# Replacements in a nanobody designed against ThiS

Target, the thiamine biosynthesis protein ThiS from Xanthomonadales: MKIEVSLFGAFRDFEPDALVALEIPAASRVSDLRRALSAHGSAHWVGFKQGLMERSAFASATCILRDHEPLPEGERIVVLPPVGGG

Starting nanobody, 124 residues: EVQLVESGGGLVQPGGSLRLSCAASGRIEYVIIMGWYRQAPGKGRELVAGISAITGSTGYADSVKGRFTISRDNAKNTLYLQMNSLRPEDTAVYYCAFKRLSDDGYPDGLKEYWGQGTLVTVSS

Computed backbone of the complex, before any changes:
């Protein structure tokens, strides 16, 4: 399946359009997306740290997506880093 | 943190309209998802409508689709629910909820904030 992830916060400047398209196995879970995006970032993003991805959340329009949940099909997904202090 | 105050509930006849408001204060820019939920007597709380604070995308429960509209006013930090063509089965306490990710990060930093609720009664 192809999935597009919109990049926000600390992720925003890693890509010129703040968007990444990934191809992952059908019936993947949110944890599989986290792993794939982290691998992409390790390969392509200057200054990317694995800890950023580990602490970040994925969300759809109405739900914060937890790692064990299946990926929603046909929905826009965003990745959101933790809020900086204060 | 985030404080939420609902208003706009009341008694209305079937076919009528109401607009609910949810005024938010605090660290609103860290909120990811805003939504309206409802709970009828003897039932669990259910999602009515949600809107992403990030993208503006919306979602609706099938039971309200085409009748209810969620919207926000960024300048006033206010979430709205326009309810049209109201039916007796829409009678419930309506809650707004804001969901954010704190600096504790995923998953422990996932926080939910709820208002106290506003009663909507649809009856003749």
């Amino acid at each position: 399946m192809k999935i597009e992830v919109s990049l926000f916060g600390a992720f925003r400047d890693f890509e010129p359009d703040a968007l990444v398209a990934l191809e992952i196995p059908a019936a993947s879970r949110v944890s599989d997306l986290r792993r794939a995006l982290s691998a992409h970032g390790s390969a392509h993003w200057v200054g990317f740290k694995q800890g950023l991805m580990e602490r970040s959340a994925f969300a759809s329009a109405t739900c914060i997506l937890r790692d064990h949940e299946p990926l929603p099909e046909g929905e826009r997904i965003v990745v959101l880093p933790p809020v900086g202090g204060g | 943190e985030v404080q939420l105050v609902e208003s706009g509930g009341g008694l209305v006849q079937p076919g009528g309209s109401l607009r609910l408001s949810c005024a938010a204060s605090g660290r609103i820019e860290y909120v990811i998802i805003m939504g309206w939920y409802r709970q009828a007597p003897g039932k669990g709380r259910e999602l009515v409508a949600g809107i992403s604070a990030i993208t503006g995308s919306t979602g609706y429960a099938d039971s309200v689709k085409g009748r209810f509209t969620i919207s926000r006013d960024n300048a006033k930090n206010t979430l709205y629910l326009q309810m049209n063509s109201l039916r007796p089965e829409d009678t419930a306490v309506y809650y707004c909820a804001f969901k954010r990710l704190s600096d504790d990060g995923y998953p422990d930093g996932l926080k939910e904030y709820w208002g106290q609720g506003t009663l909507v009664t649809v009856s003749s």

Every structure and binding outcome here is computed, not measured. Numbering is sequential along each chain rather than by an antibody scheme. Residues belong to the nanobody unless marked as ThiS or target residues.

## The site

The site spans strands, loops and helix residues of ThiS. In CDR1, Tyr30 rests on target Val83, Ile32 on target Leu80, and Ile33 on target Thr62 and Cys63. In CDR2, Ser52 forms a backbone-to-backbone hydrogen bond with target Ala61, while Ile54 meets target Phe8 and Leu80.

In CDR3, Leu101 lies against target Ala57 and Pro82, and Leu110 against target Ile64. Asp103 makes a backbone hydrogen bond to target Arg55. Tyr106 sits among target Arg34, Arg55, Ser56, Ala57, Arg66 and Asp67.

## Mutant 1: leucine 101 to valine, leucine 110 to glycine

These replacements render the modelled nanobody far less sticky toward ThiS, so the starting design stays the current lead. Valine shortens the reach toward target Ala57 and Pro82, and glycine removes the side chain covering target Ile64. Lost hydrophobic contact is a plausible cause, though no reliable pose emerges to confirm it.

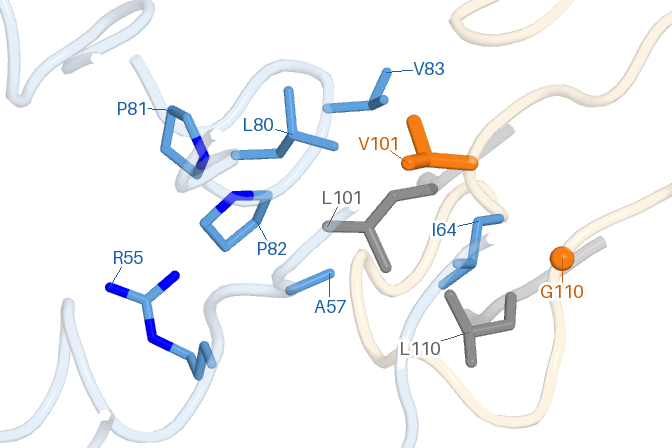
Leucine 101 to valine and leucine 110 to glycine near ThiS Ala57, Ile64 and Pro82, with old side chains gray, new ones orange and target residues blue. Throughout, dashed lines are the polar contacts of just the one model drawn; the text follows the consensus of the predictions, so the two can differ.

## Mutant 2: isoleucine 32 to methionine, tyrosine 106 to histidine

Once both replacements are made, the nanobody is expected to grip far more loosely than the current lead. Its placement becomes uncertain. Histidine may be too short to preserve tyrosine's hydrogen bond to the backbone of target Asp67, but methionine could also disturb the fit against target Leu80.

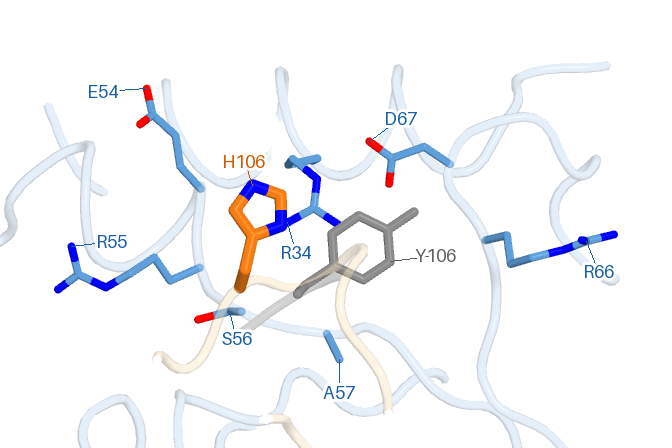
Tyrosine 106 to histidine near ThiS Arg34, Arg55, Arg66 and Asp67.

## Mutant 3: tyrosine 106 to tryptophan

The calculations indicate that this replacement disfavors complex formation relative to the current lead. Tyr106 pairs its backbone with that of target Arg55 and also bonds to the backbone of target Asp67, whereas tryptophan yields no dependable pose. Aromatic character alone seems insufficient, and tyrosine's size or hydroxyl probably matters.

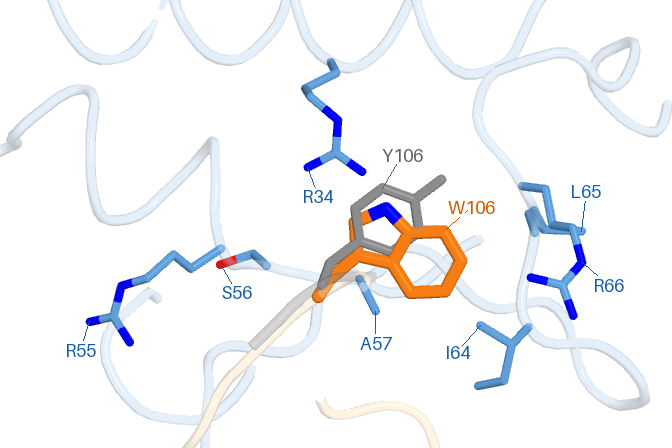
Tyrosine 106 to tryptophan near ThiS Arg34, Arg55, Ala57 and Arg66.

## Mutant 4: isoleucine 33 to glutamate, serine 57 to arginine

With this pair, the nanobody is predicted to hold ThiS much less firmly. In the current lead, Ile33 covers target Thr62 and Cys63, and Ser57 only grazes target Ala61. The mutant cannot be placed reliably. Burying a charge at 33 or crowding at 57 could each be responsible.

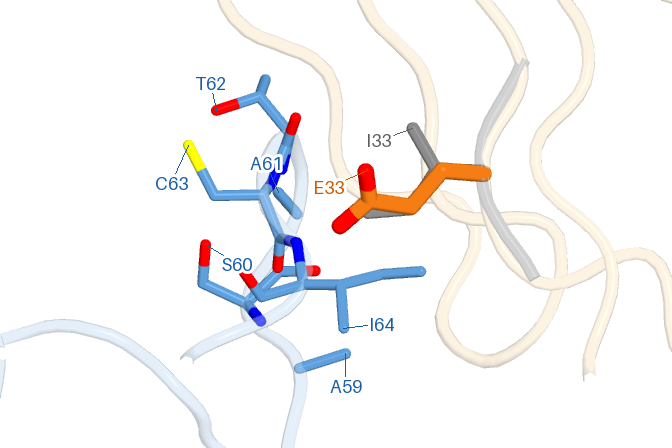
Isoleucine 33 to glutamate, overlaid on the earlier pose, near ThiS Ala61, Thr62 and Cys63.

## Mutant 5: tyrosine 30 to glutamate, tyrosine 106 to isoleucine

The computed effect on binding, judged against the current lead, is a reduction. Two rings disappear, one from target Val83 and one from the patch around target Arg55, and the new contacts are unresolved. Charged glutamate and branched isoleucine probably reproduce those broad surfaces poorly.

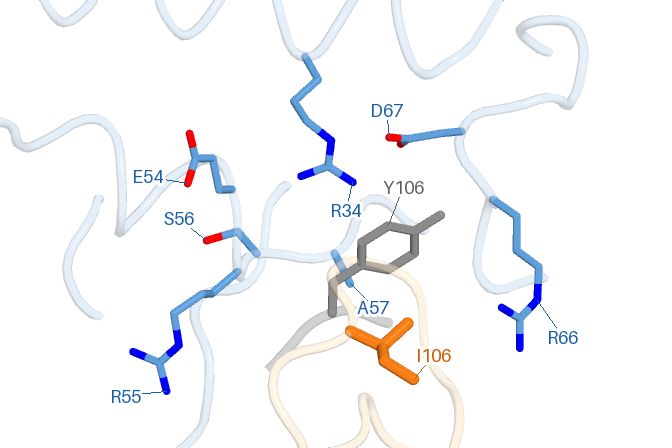
Tyrosine 106 to isoleucine, overlaid on the earlier pose, near ThiS Arg55, Arg66 and Asp67.

## Mutant 6: aspartate 103 to glutamate

With the current lead as the baseline, this replacement raises predicted affinity and is carried forward. Glutamate keeps the negative charge and adds one methylene group. Both residues make the same backbone hydrogen bond to target Arg55, so the contacts do not explain the gain.

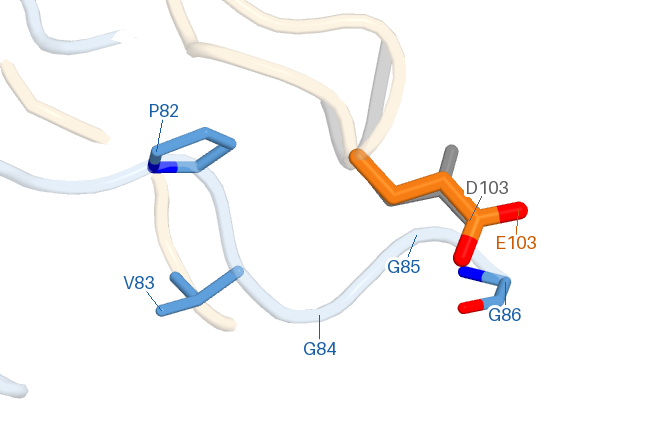
Aspartate 103 to glutamate near ThiS Pro82, Val83 and Gly84.

## Mutant 7: isoleucine 51 to valine, arginine 100 to alanine

Together these render the modelled nanobody stickier toward ThiS, and the mutant becomes the current lead. Position 51 brushes target Ala61 before and after. Arg100 skims target Val83 and Gly85, while Ala100 skims target Ile64.

Elsewhere, Ile32 gains contact with target Ile64, and Tyr106 recovers its starting contact with target Ala57. Trimming peripheral bulk may let the loops settle closer, but neither replacement can be credited alone.

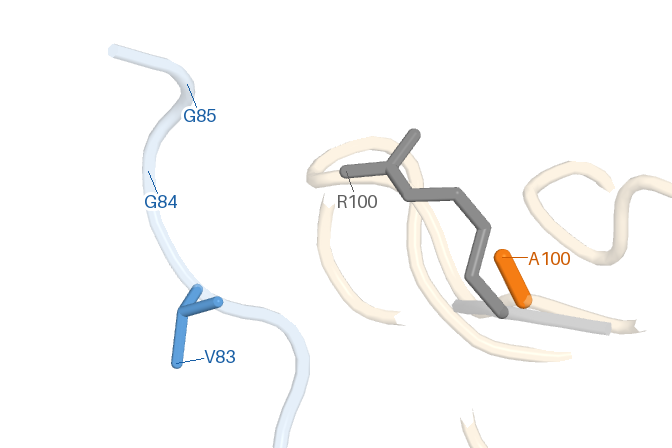
Arginine 100 to alanine near ThiS Val83, Gly84 and Gly85.

## Mutant 8: valine 51 to isoleucine, leucine 101 to tyrosine

Once these are made, the expected grip is far looser than the current lead's. The restored Ile51 still only brushes target Ala61. Tyr101 keeps leucine's partners, adds target Pro81, and hydrogen-bonds to the backbones of target Arg55 and Ala57. These richer contacts do not account for the loss.

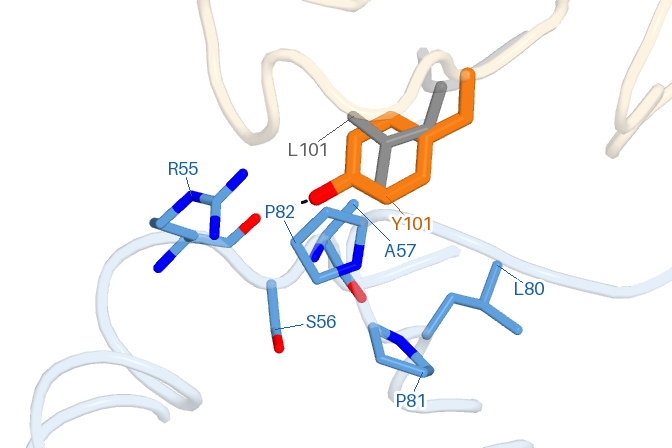
Leucine 101 to tyrosine near ThiS Arg55, Ala57, Pro81 and Pro82.

## Mutant 9: leucine 101 to tyrosine, glutamate 103 to aspartate

By calculation, this pair strongly disfavors complex formation compared with the current lead. No trustworthy arrangement is found. Aspartate undoes the gain of mutant 6, while tyrosine brings a rigid ring where leucine meets target Ala57 and Pro82. Both may contribute.

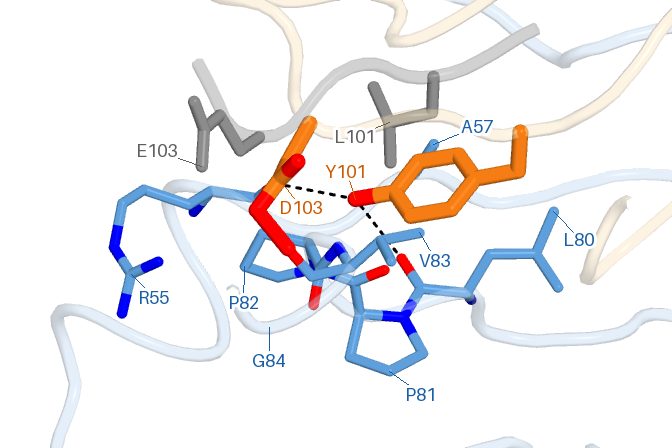
Leucine 101 to tyrosine and glutamate 103 to aspartate near ThiS Arg55, Ala57, Pro82 and Val83.

## Mutant 10: glycine 59 to histidine, glutamate 103 to leucine

With these replacements, the modelled nanobody holds ThiS much less firmly than the current lead does. Gly59 lies at the edge of contact with target Thr62, where histidine might lack room. Leucine removes the charge from a residue bonded to target Arg55. Without a settled pose, both explanations remain tentative.

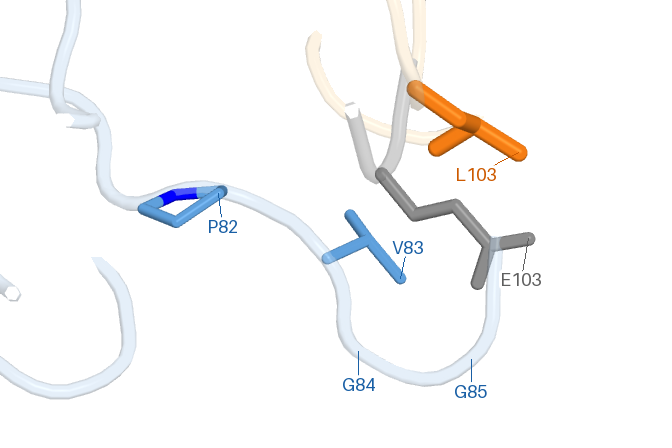
Glutamate 103 to leucine near ThiS Pro82, Val83 and Gly84.

## Mutant 11: lysine 99 to arginine, glycine 105 to serine

Judged against the current lead, the predicted effect is a large reduction in binding. Lys99 leans on target Ile64, and Gly105 lightly touches target Arg55 and Pro82. The mutant's contacts are uncertain. Arginine's broader tip may fit poorly, or serine may restrict a loop shape that glycine allows.

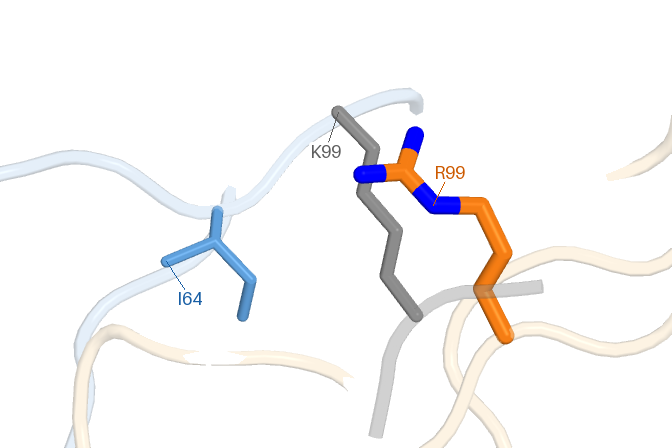
Lysine 99 to arginine beside ThiS Ile64.

## Mutant 12: glutamate 103 to aspartate, tyrosine 106 to glycine

Taking the current lead as the baseline, this pair sharply lowers computed affinity. No clear pose results. Glycine removes the whole side chain from among target Arg34, Arg55 and Arg66 and may loosen CDR3, probably compounding the reversal at 103.

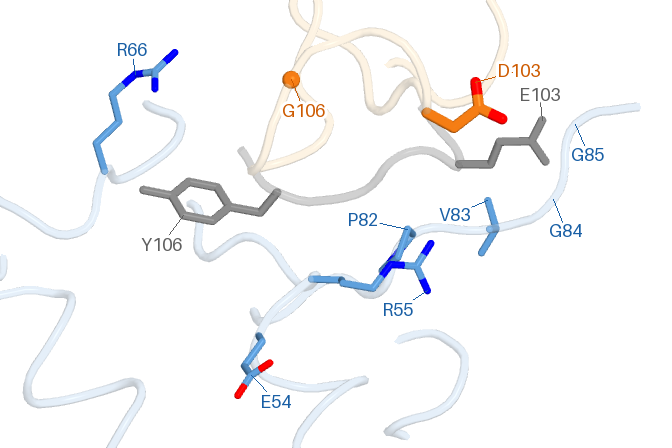
Tyrosine 106 to glycine and glutamate 103 to aspartate, overlaid on the earlier pose, near ThiS Arg55, Arg66 and Val83.

## Mutant 13: leucine 101 to tyrosine

This replacement renders the nanobody far less sticky than the current lead in the prediction. Tyr101 again adds target Pro81 to leucine's partners and bonds to the backbones of target Arg55 and Ala57. Ile33 also reaches target Ile64, and Glu103 pairs backbones with target Val83.

Tyrosine alone is therefore enough to cause a large loss, which the contacts leave unexplained. Strain from fitting the ring, or the cost of stripping water from its hydroxyl, might outweigh the new bonds.

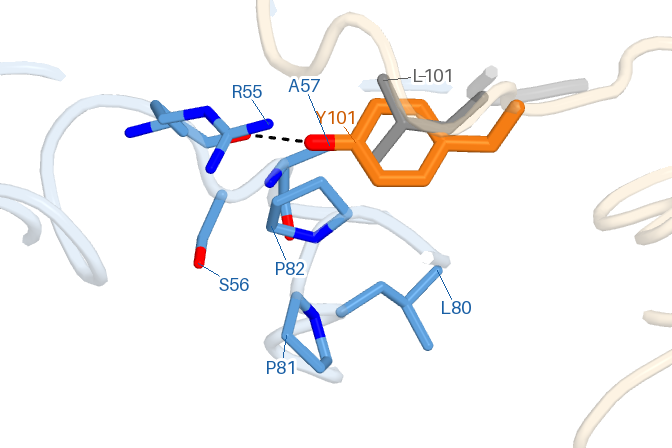
Leucine 101 to tyrosine near ThiS Arg55, Ala57, Leu80 and Pro82.

## Mutant 14: isoleucine 33 to phenylalanine, serine 57 to glycine

After these replacements, the nanobody is expected to grip far more loosely than the current lead. It finds no convincing position on ThiS. Phenylalanine may be too large for isoleucine's place against target Thr62 and Cys63, and glycine may make CDR2 more flexible near target Ala61.

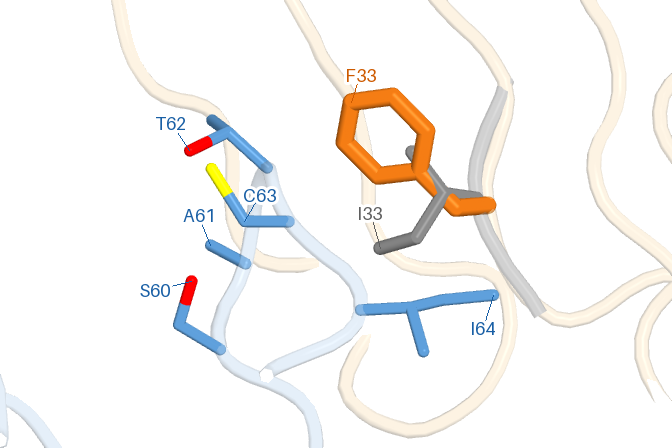
Isoleucine 33 to phenylalanine, overlaid on the earlier pose, near ThiS Thr62, Cys63 and Ile64.

## Mutant 15: glycine 50 to histidine, proline 107 to serine

The calculations indicate that this pair strongly disfavors the complex relative to the current lead. Gly50 sits just within reach of target Ala61 and Thr62, where a ring could clash. Pro107 has no lasting target contact but may brace neighboring Tyr106. The mutant's geometry is too uncertain to test either idea.

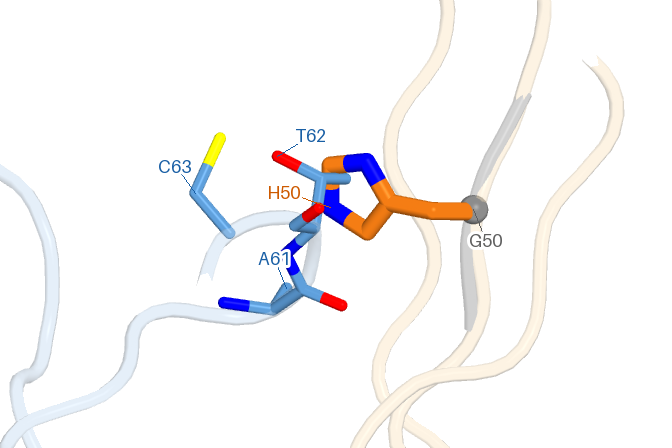
Glycine 50 to histidine, overlaid on the earlier pose, near ThiS Ala61, Thr62 and Cys63.

## Mutant 16: glutamate 29 to asparagine, leucine 101 to methionine

The computed effect on binding is an improvement, and this mutant takes over as the current lead. Met101 keeps target Ala57 and exchanges target Pro82 for target Leu80, while Leu110 gains target Arg66. Flexible, unbranched methionine may follow this nonpolar surface better. Neither residue at 29 makes steady contact, but the removal of its charge could also contribute.

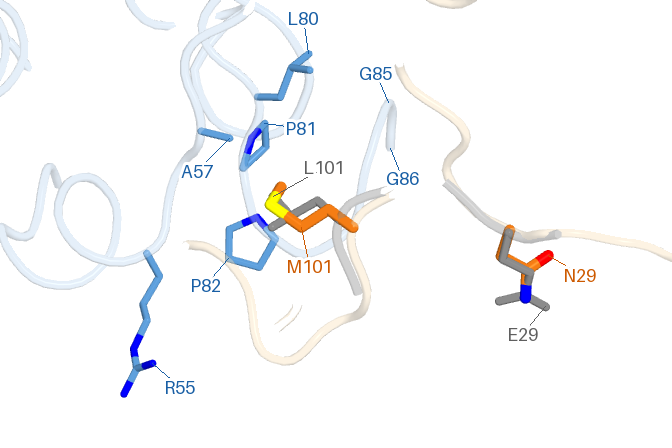
Leucine 101 to methionine and glutamate 29 to asparagine, shown with ThiS Ala57, Leu80, Pro82 and Gly86.

## Mutant 17: tyrosine 30 to valine

Against the current lead, this replacement greatly lowers predicted affinity and is not kept. Position 30 moves from target Val83 to target Phe8 as the nanobody shifts. Ile54 gains target Val78, Met101 meets target Val83, and Gly105 pairs backbones with that same valine.

However, Ile32 leaves target Ile64, and Ser52 loses both its packing and its backbone bond with target Ala61. The tyrosine ring seems to help maintain the orientation of the whole interface.

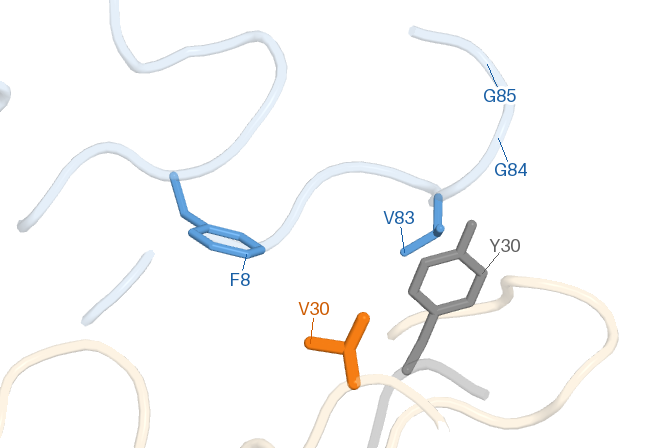
Tyrosine 30 to valine near ThiS Phe8 and Val83.

## The final design

The best design overall is mutant 16: EVQLVESGGGLVQPGGSLRLSCAASGRINYVIIMGWYRQAPGKGRELVAGVSAITGSTGYADSVKGRFTISRDNAKNTLYLQMNSLRPEDTAVYYCAFKAMSEDGYPDGLKEYWGQGTLVTVSS

It carries glutamate 29 to asparagine, isoleucine 51 to valine, arginine 100 to alanine, leucine 101 to methionine and aspartate 103 to glutamate. Its predicted binding is far better than the starting design's, and its interface is modelled with confidence.

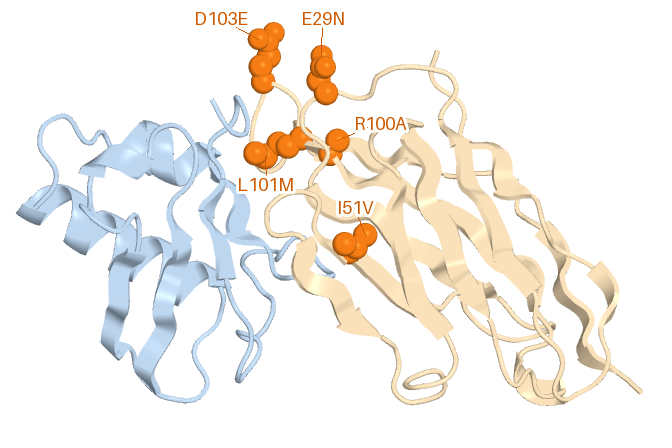
The final complex, with ThiS pale blue, the nanobody pale orange and side chains that differ from the start as orange spheres.

## What ThiS wants from a binder

The predictions favor two tyrosines: Tyr30 against target Val83, and Tyr106 in the arginine-rich patch, bonded to the backbones of target Arg55 and Asp67. Aliphatic side chains cover much of the rest, with Ile32 on target Ile64 and Leu80, Ile33 on target Ala61 through Cys63, Ile54 on target Phe8 and Leu80, and Leu110 on target Ile64 and Arg66. Ser52 pairs backbones with target Ala61, while framework Leu47 meets target Thr62 and Thr55 meets target Arg76.

They also favor a flexible nonpolar residue at 101 and glutamate over aspartate at 103. Support for Met101 comes only alongside Asn29, and for Ala100 only alongside Val51.

They disfavor valine at 30, tryptophan at 106, and tyrosine at 101 despite its extra hydrogen bonds. Paired replacements suggest, less certainly, avoiding smaller residues at 106 and 110, charge or rings at 33, and added side chains at glycines 50, 59 and 105.